Engineer: The target is Protein piccolo: MGEIKIALKKEIKTEGDQLVLEILQCRNITYKFKSPDHLPDLYVKLYVVNIATQKRIIKKKTRVCRHDREPSFNETFRFCMNPAGHSLQLFLVSNAGKFVKKTLIGEAYVWLDKVDLRKRVVSWHKLLASTAQIHS

The starting minibinder is: NMMIMMMLMMLYRMLRMYNALEDDSESFLEDVLEDEKENPGASGKKKRMWKRMKKMFRRKIAYYQMKIEIIQMMMQYLKNLLNQ

This is the structural model for those sequences.
């Protein structure tokens, strides 16, 4: 359903480790909107999940990028946590208006143990088709 | 063994429903706040409707929280009975 560009690193601070996540941009969004020239309002909802418990320990979202099929968010999130044993869940969401159920465009998953967080790593991740339907 | 597997599947289903409701409730509350900023002095009828919707979300979320807790207690009881 498209791709999402993020950056990840770990910063070591005196009070503990800090995970730094940047939600940069999306491209090639292939979701079928109401019409071919519809310009959606998009945002990213993100969760940090403890793999062992499957608990969503952190929940955040970006600002809404209005009327743009290739949004650039460029938002930075900082979490006081040890990234080991955790995953990142990213959901691209369409906001069609107030009191309208949100549309889940696509999902991406990042296993933080598989990323070398000693340096800032910038990468594109595929947005997979969502099985969750807002209409039903 | 089979029963524990069925309870685990039910637990994950309830967690999915809970997470979806929590997300919907948060989105609704944000829309209410945005509407209040854009339309100061909203009518009492509109505010009463929002209050009812907030209450409906709270009730549904509490229902699934309770179901999750009950399933977790039942699984623990069964494990204790099997001398786990």
């Amino acid at each position: 359903m498209g791709e999402i560009k993020i950056a990840l690193k770990k910063e070591i601070k005196t009070e503990g480790d800090q995970l730094v996540l940047e939600i940069l941009q999306c491209r090639n969004i292939t979701y079928k909107f109401k019409s071919p020239d519809h310009l959606p309002d998009l945002y990213v909802k993100l969760y940090v999940v403890n793999i062992a418990t499957q608990k969503r320990i952190i929940k955040k979202k970006t600002r809404v990028c209005r009327h743009d099929r290739e949004p650039s968010f460029n938002e930075t999130f900082r979490f006081c946590m040890n990234p080991a044993g955790h995953s990142l869940q990213l959901f691209l969401v369409s906001n069609a208006g107030k009191f309208v159920k949100k549309t889940l465009i696509g999902e991406a998953y990042v296993w933080l143990d598989k990323v070398d967080l000693r340096k800032r790593v910038v990468s594109w991740h595929k947005l997979l088709a969502s099985t969750a339907q807002i209409h039903s | 063994n089979m029963m524990i597997m069925m309870m685990l599947m039910m637990l994950y289903r309830m967690l999915r429903m809970y997470n979806a409701l929590e997300d919907d409730s948060e989105s609704f509350l944000e829309d209410v706040l945005e509407d209040e900023k854009e339309n100061p002095g909203a009518s009492g009828k509109k505010k009463r409707m929002w209050k009812r919707m907030k209450k409906m979300f709270r009730r549904k979320i509490a229902y699934y929280q309770m179901k999750i807790e009950i399933i977790q207690m039942m699984m623990q009881y069964l494990k204790n009975l099997l001398n786990q």

Analyst: All the structures and binding changes here are computed predictions, not experimental observations.

Engineer: What do Phe28Val and Trp50Met do in the binder?

Analyst: The pair ranks lower than the start. Phe28 in the binder's first helix and Trp50 in its second both rest against Phe99, in a target loop. The variant cannot be placed reliably, but smaller side chains plausibly cover that ring less well.

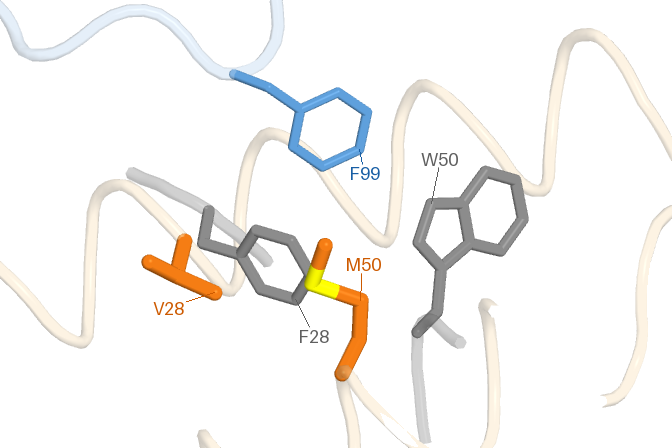
Phe28Val and Trp50Met beside target Phe99, with old side chains gray, new ones orange and target residues blue. Here and below, any dashes link polar atoms that lie close in one sampled model; the discussion ignores those that don't recur across predictions.

Engineer: How about Asn19Ser with Glu30Tyr, both in the first helix?

Analyst: Together they are predicted to impair binding. Asn19 lies against target Arg56, and Glu30 forms a salt bridge with target Lys61. The new binding mode is uncertain, though serine has less reach and tyrosine lacks the negative charge.

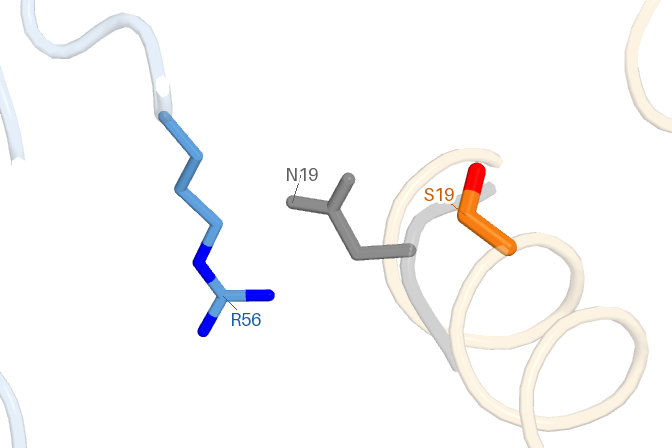
Asn19Ser near target Arg56, with the variant laid onto the earlier pose.

Engineer: And Asp23Trp, in the same helix?

Analyst: It ranks higher and becomes the running best. Aspartate bridges to target Lys45 and hydrogen-bonds to target Tyr47, whereas tryptophan packs against the target's Lys45 and Val93. The added nonpolar contact may outweigh the lost polar bonds. Binder Met53 also replaces Trp50 against target Phe99.

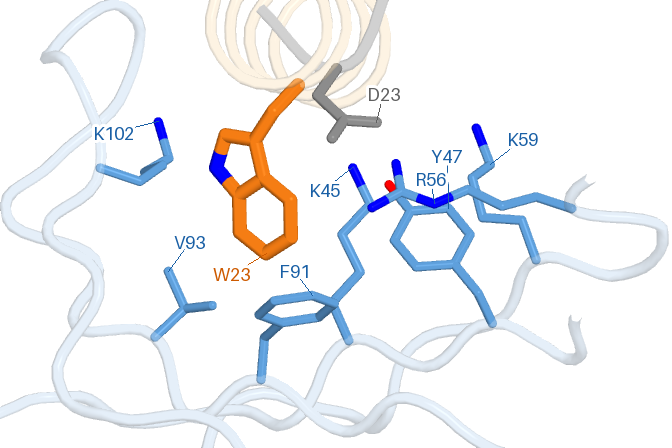
Asp23Trp with target Lys45, Tyr47 and Val93.

Engineer: What does Met53Phe do in the second helix?

Analyst: It is predicted to be neutral and is not kept. Methionine touches target Phe99, while phenylalanine finds no lasting partner, so that contact seems dispensable here.

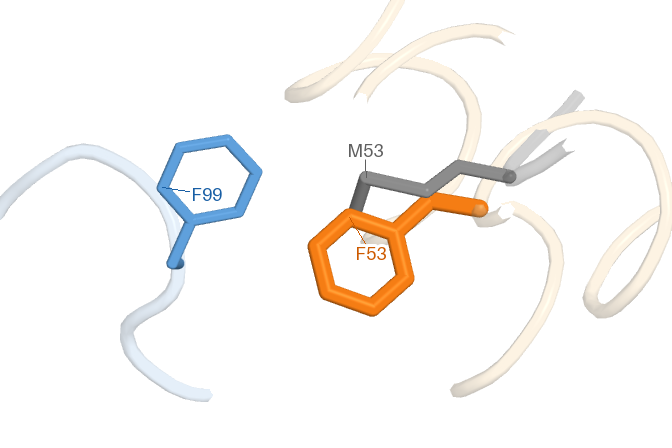
Met53Phe near target Phe99.

Engineer: What about Glu26Thr with Asp31Lys, in the first helix?

Analyst: Predicted affinity decreases sharply. Glu26 pairs with the target's Lys45 and Lys59 and hydrogen-bonds to its Tyr47. Asp31 nestles against the target's Lys98 and Phe99, bonds to the Phe99 backbone and bridges to Lys102. No dependable pose emerges, but losing both acids and adding a positive charge probably suits this lysine-rich surface poorly.

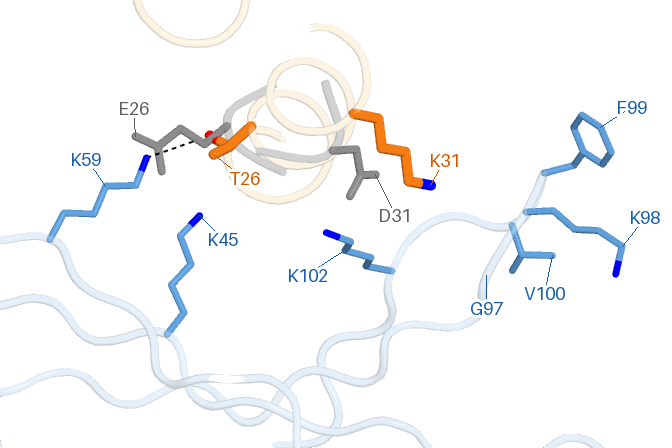
Glu26Thr and Asp31Lys with target Lys45, Lys59, Lys98, Phe99 and Lys102.

Engineer: And Arg16Gln with Trp23Tyr?

Analyst: That variant comes out behind in the prediction. Arg16, in the first helix, only grazes the target's Ser130 and Thr131, while Trp23 lies on its Lys45 and Val93. A smaller ring might cover them less well, but the placement is unclear and either substitution could be responsible.

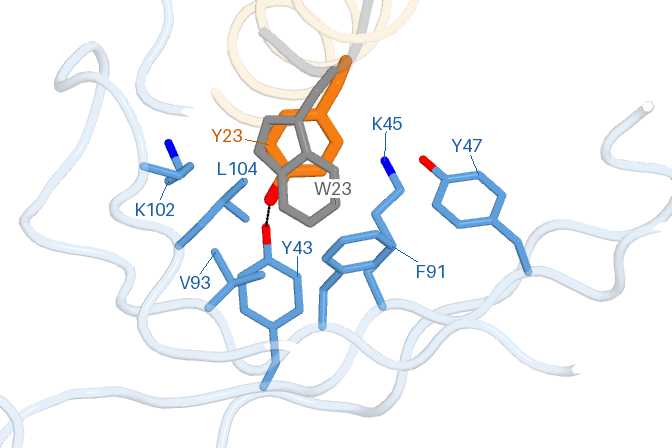
Trp23Tyr with target Lys45, Phe91 and Val93.

Engineer: How do Glu26Asp and Glu30Thr fare?

Analyst: They rank lower than the running best. The glutamates serve the target's strands, Glu26 reaching Lys45, Tyr47 and Lys59, and Glu30 reaching Lys45 and Lys61. One substitution shortens an acid and the other removes one; the resulting complex is too uncertain to show which matters.

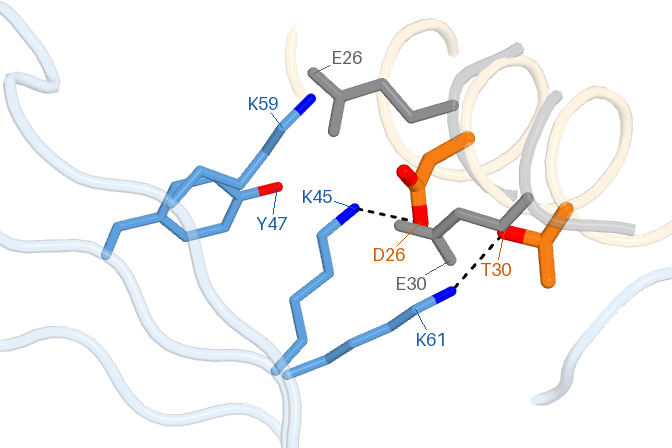
Glu26Asp and Glu30Thr with target Lys45, Tyr47, Lys59 and Lys61.

Engineer: What happens with Ser25Ala?

Analyst: Predicted affinity increases, so it joins Trp23 in the running best. Neither side chain keeps a target contact, so the interface does not explain this. Alanine favors helices more than serine does and may steady the first helix.

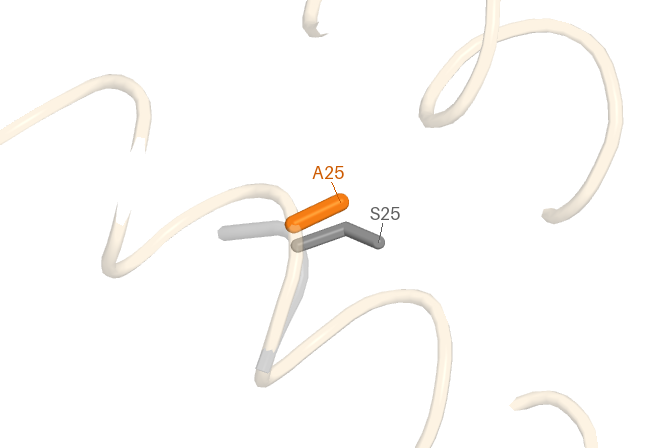
Ser25Ala, with no target residue close enough to be drawn.

Engineer: And Glu22Trp, in that helix too?

Analyst: It is predicted to be deleterious. Glutamate just brushes target Lys59, whereas tryptophan packs against the target's Tyr47 and Arg56, and binder Glu30 gains a bridge to Lys59. However, the second helix's Gln72 and Lys79 lose their hold on the target's Ala52, Gln54 and Lys55. The bulky ring may shift the binder at their expense.

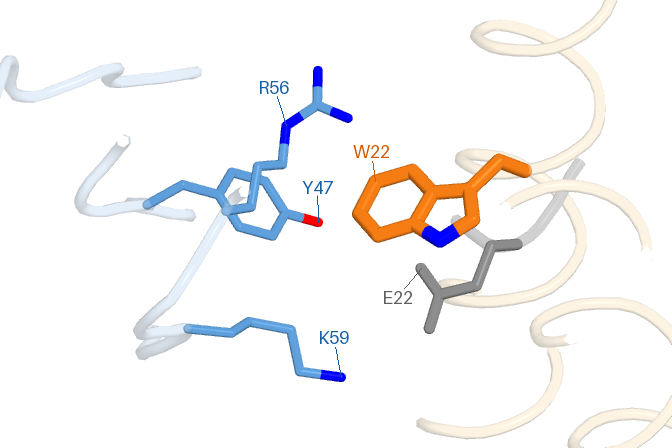
Glu22Trp with target Tyr47, Arg56 and Lys59.

Engineer: What about Glu34Asp, further along?

Analyst: It ranks about level and is left out. Glutamate has no stable partner at this stage, and aspartate only skims target Lys98, so the acid's length seems unimportant.

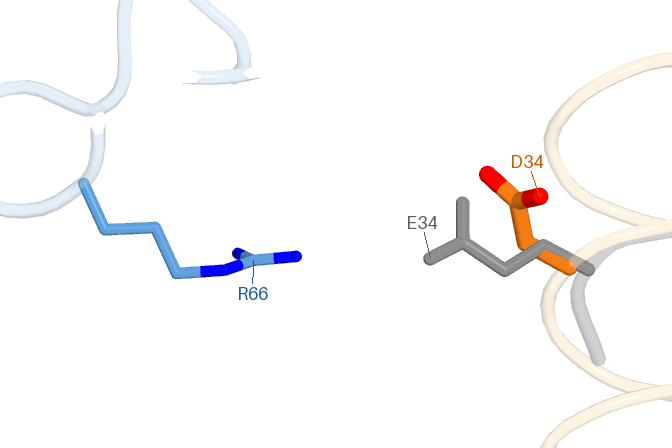
Glu34Asp with target Arg66.

Engineer: What comes of Asp24Asn with Glu30Arg?

Analyst: This pair falls far behind in the prediction. Asp24 bridges to target Lys101 and Glu30 to target Lys61. The variant's position is unresolved, but neutralizing one acid and reversing the other's charge would be expected to weaken attraction to those lysines.

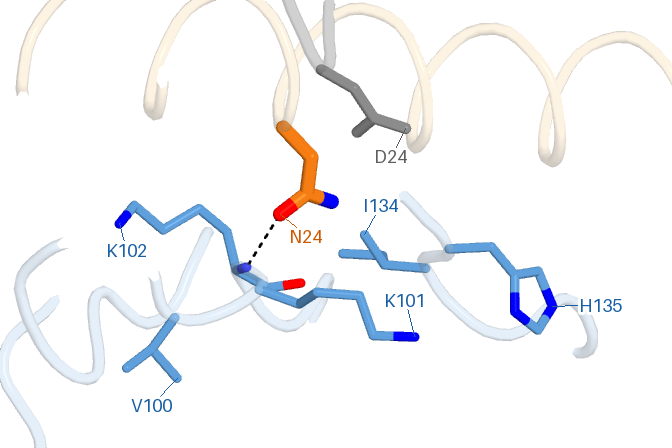
Asp24Asn with target Val100, Lys101 and Lys102.

Engineer: And Asp31Gln alone?

Analyst: It is predicted to impair binding. Aspartate fits against the target's Lys98 and Phe99, bonding to the Phe99 backbone and pairing with Lys102. There is no trustworthy pose for glutamine, but being uncharged, it cannot supply that salt bridge.

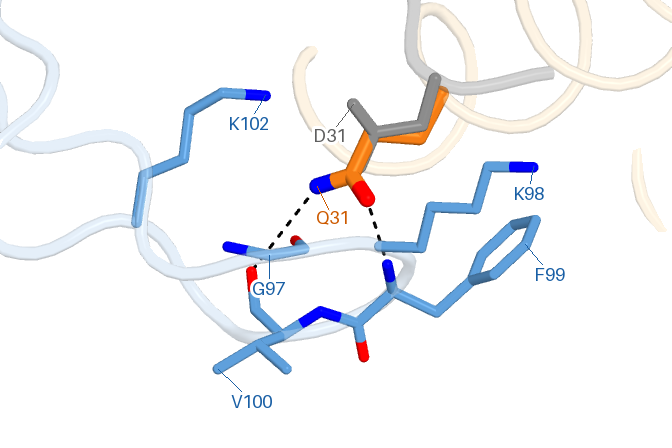
Asp31Gln with target Lys98, Phe99 and Lys102.

Engineer: What does Leu15Val do, earlier in the first helix?

Analyst: It ranks lower. Leucine lightly touches target Gln54, and valine loses touch. Binder Glu69 gains a bridge to target Lys55, but the binder's Asn19, Gln72 and Lys79 lose contacts with the target's Arg56, Lys55 and Ala52, respectively. Shorter and less suited to helices, valine may unsettle this end of the interface.

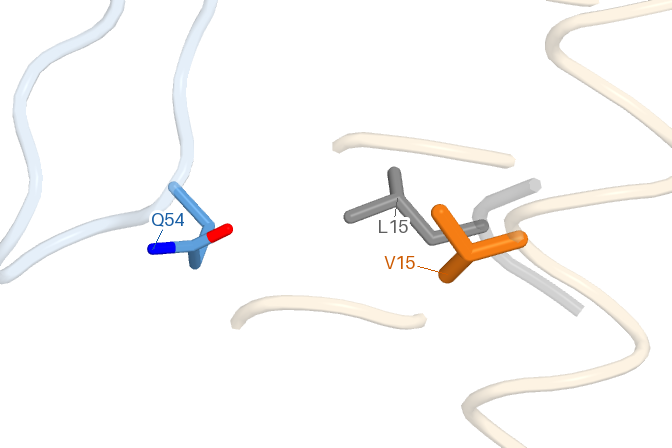
Leu15Val near target Gln54.

Engineer: What about Trp23Asp with Glu38Gln?

Analyst: They come out far ahead in the prediction, and both enter the running best. Position 23 gives up packing on the target's Lys45, Phe91 and Val93 for a hydrogen bond to Tyr47 and a bridge to Arg56. Position 38, in the same helix, trades its bridge to target Lys98 for a faint touch. Binder Leu15 now packs on target Gln54, and binder Arg16 bonds to target Tyr109. Since tryptophan beats aspartate earlier, the preference at 23 may depend on its surroundings, or Gln38 may drive the gain; this step cannot separate them.

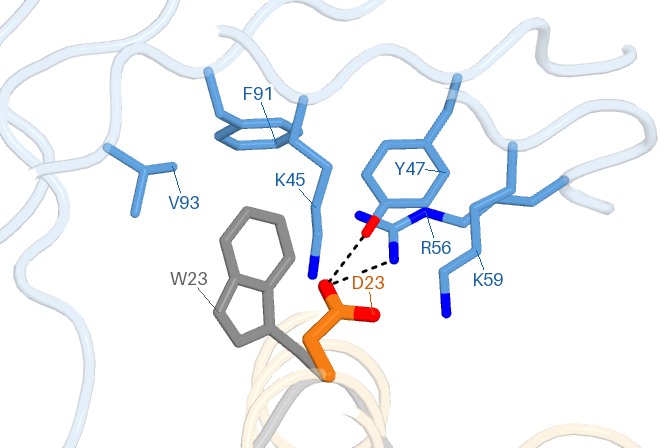
Trp23Asp with target Lys45, Tyr47, Arg56, Phe91 and Val93.

Engineer: And Glu26Asp by itself?

Analyst: Predicted affinity is essentially unchanged, so Glu26 stays. Either acid bridges to target Lys59. That hints that Glu30Thr is the costly half of the earlier pair, although the surrounding design differs.

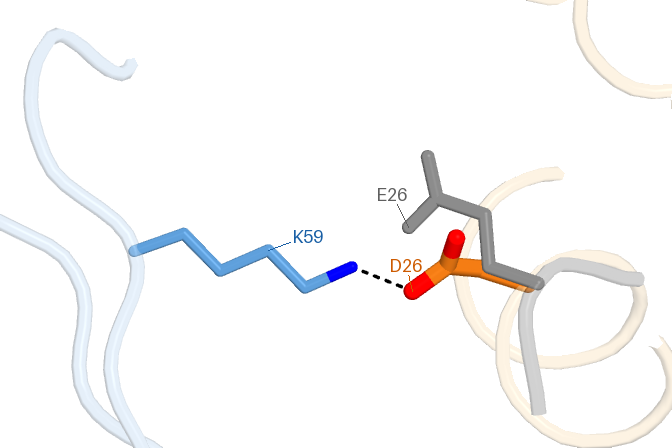
Glu26Asp beside target Lys59.

Engineer: How does Asp31Gln fare with Gln72Ala?

Analyst: The combination is predicted to be strongly deleterious. Gln31 keeps the loop packing and backbone bond but loses the bridge to target Lys102. Gln72 bonds to the target's Gln54 backbone and leans on its Lys55, whereas alanine merely brushes its Thr53. Binder Glu69 picks up a bridge to Lys55, apparently too little to offset losses on both helices.

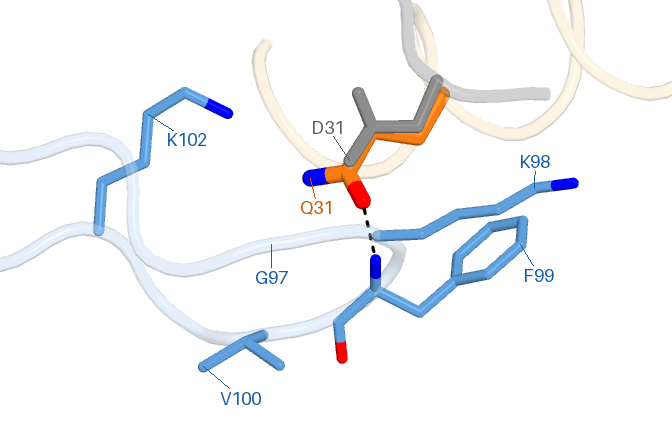
Asp31Gln with target Lys98, Phe99 and Lys102.

Engineer: What happens with Glu26Trp?

Analyst: It ranks about the same and is not carried forward. The bridge to target Lys59 gives way to a glancing contact, suggesting that this charge pair is optional here.

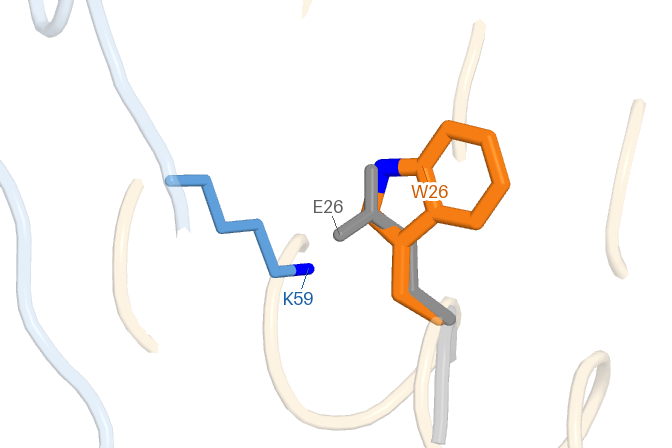
Glu26Trp beside target Lys59.

Engineer: And Met5Pro with Arg16Tyr?

Analyst: They are predicted to be beneficial, and the running best takes both. Position 5, early in the first helix, has no persistent target contact either way. Arg16 bridges to the target's Glu107 and bonds to its Tyr109 and Gln133; tyrosine instead packs on Glu107 and hydrogen-bonds to it. Binder Met75 also settles against target Gln54. Shedding positive charge may help against this basic target, but neither substitution is tested alone.

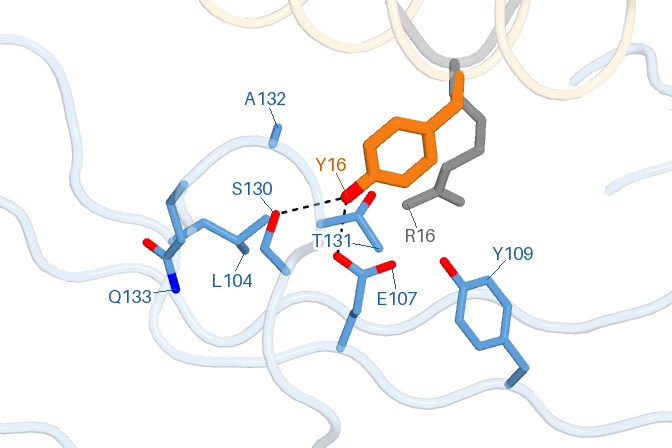
Arg16Tyr with target Glu107, Tyr109 and Gln133.

Engineer: What does Gln72Trp do?

Analyst: Predicted affinity decreases. Glutamine's bond to the target's Gln54 backbone and packing on Lys55 vanish, and tryptophan finds no steady partner. Binder Gln65 takes over those contacts, but the binder's Asp35, Met75 and Lys79 lose their hold on the target's Lys98, Gln54 and Ala52, respectively. Together with the alanine variant, this suggests that glutamine helps seat the second helix.

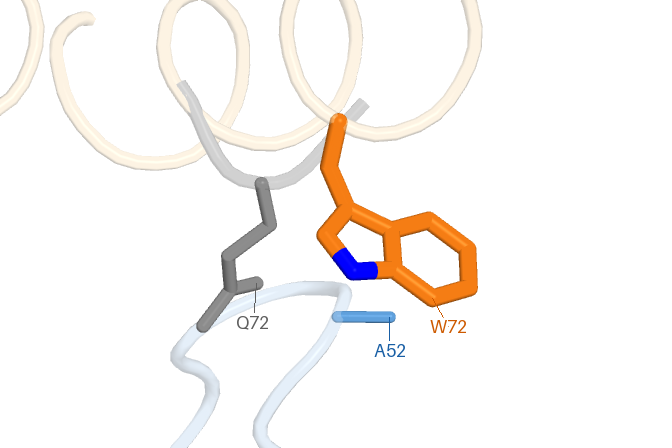
Gln72Trp near target Ala52, with the old binder laid onto the new pose.

Engineer: Which design is best overall?

Analyst: The one carrying Met5Pro, Arg16Tyr, Ser25Ala and Glu38Gln, with Asp23 restored. It ranks far higher than the start, and its interface is predicted with confidence.

Its sequence is: NMMIPMMLMMLYRMLYMYNALEDDAESFLEDVLEDEKQNPGASGKKKRMWKRMKKMFRRKIAYYQMKIEIIQMMMQYLKNLLNQ

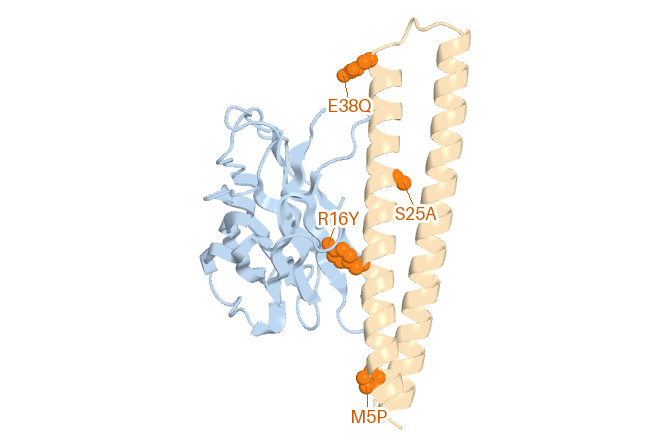
The final complex, with the target pale blue, the binder pale orange and side chains that differ from the start as orange spheres.

Engineer: So what does this target want from a binder?

Analyst: The predictions favor an acidic first helix facing the target's basic side chains. Binder Asp31 has the clearest support, pairing with target Lys102 while bonding to the Phe99 backbone. The binder's Asp24, Glu30 and Asp35 meet the target's Lys101, Lys61 and Lys98, though none is tested alone. Binder Asp23 engages the target's Lys45, Tyr47 and Arg56, with tryptophan an alternative in some settings. Binder positions 26 and 34 tolerate the single changes tried.

They also favor nonpolar cover for target Phe99, supplied by the binder's Phe28, Val32 and Met53. Around target Gln54, the binder's Tyr12, Leu15 and Met75 provide packing, while its Gln72 and Lys79 offer polar groups to the target backbone. Binder Tyr16 meets target Glu107, and helix-friendly alanine suits binder position 25.

The changes to avoid are removing the charge at binder position 31, putting positive residues at 30 or 31, shortening Leu15 to valine, shrinking Phe28 and Trp50 together, and placing tryptophan at 22 or 72, where new contacts come with losses elsewhere in the predicted interface.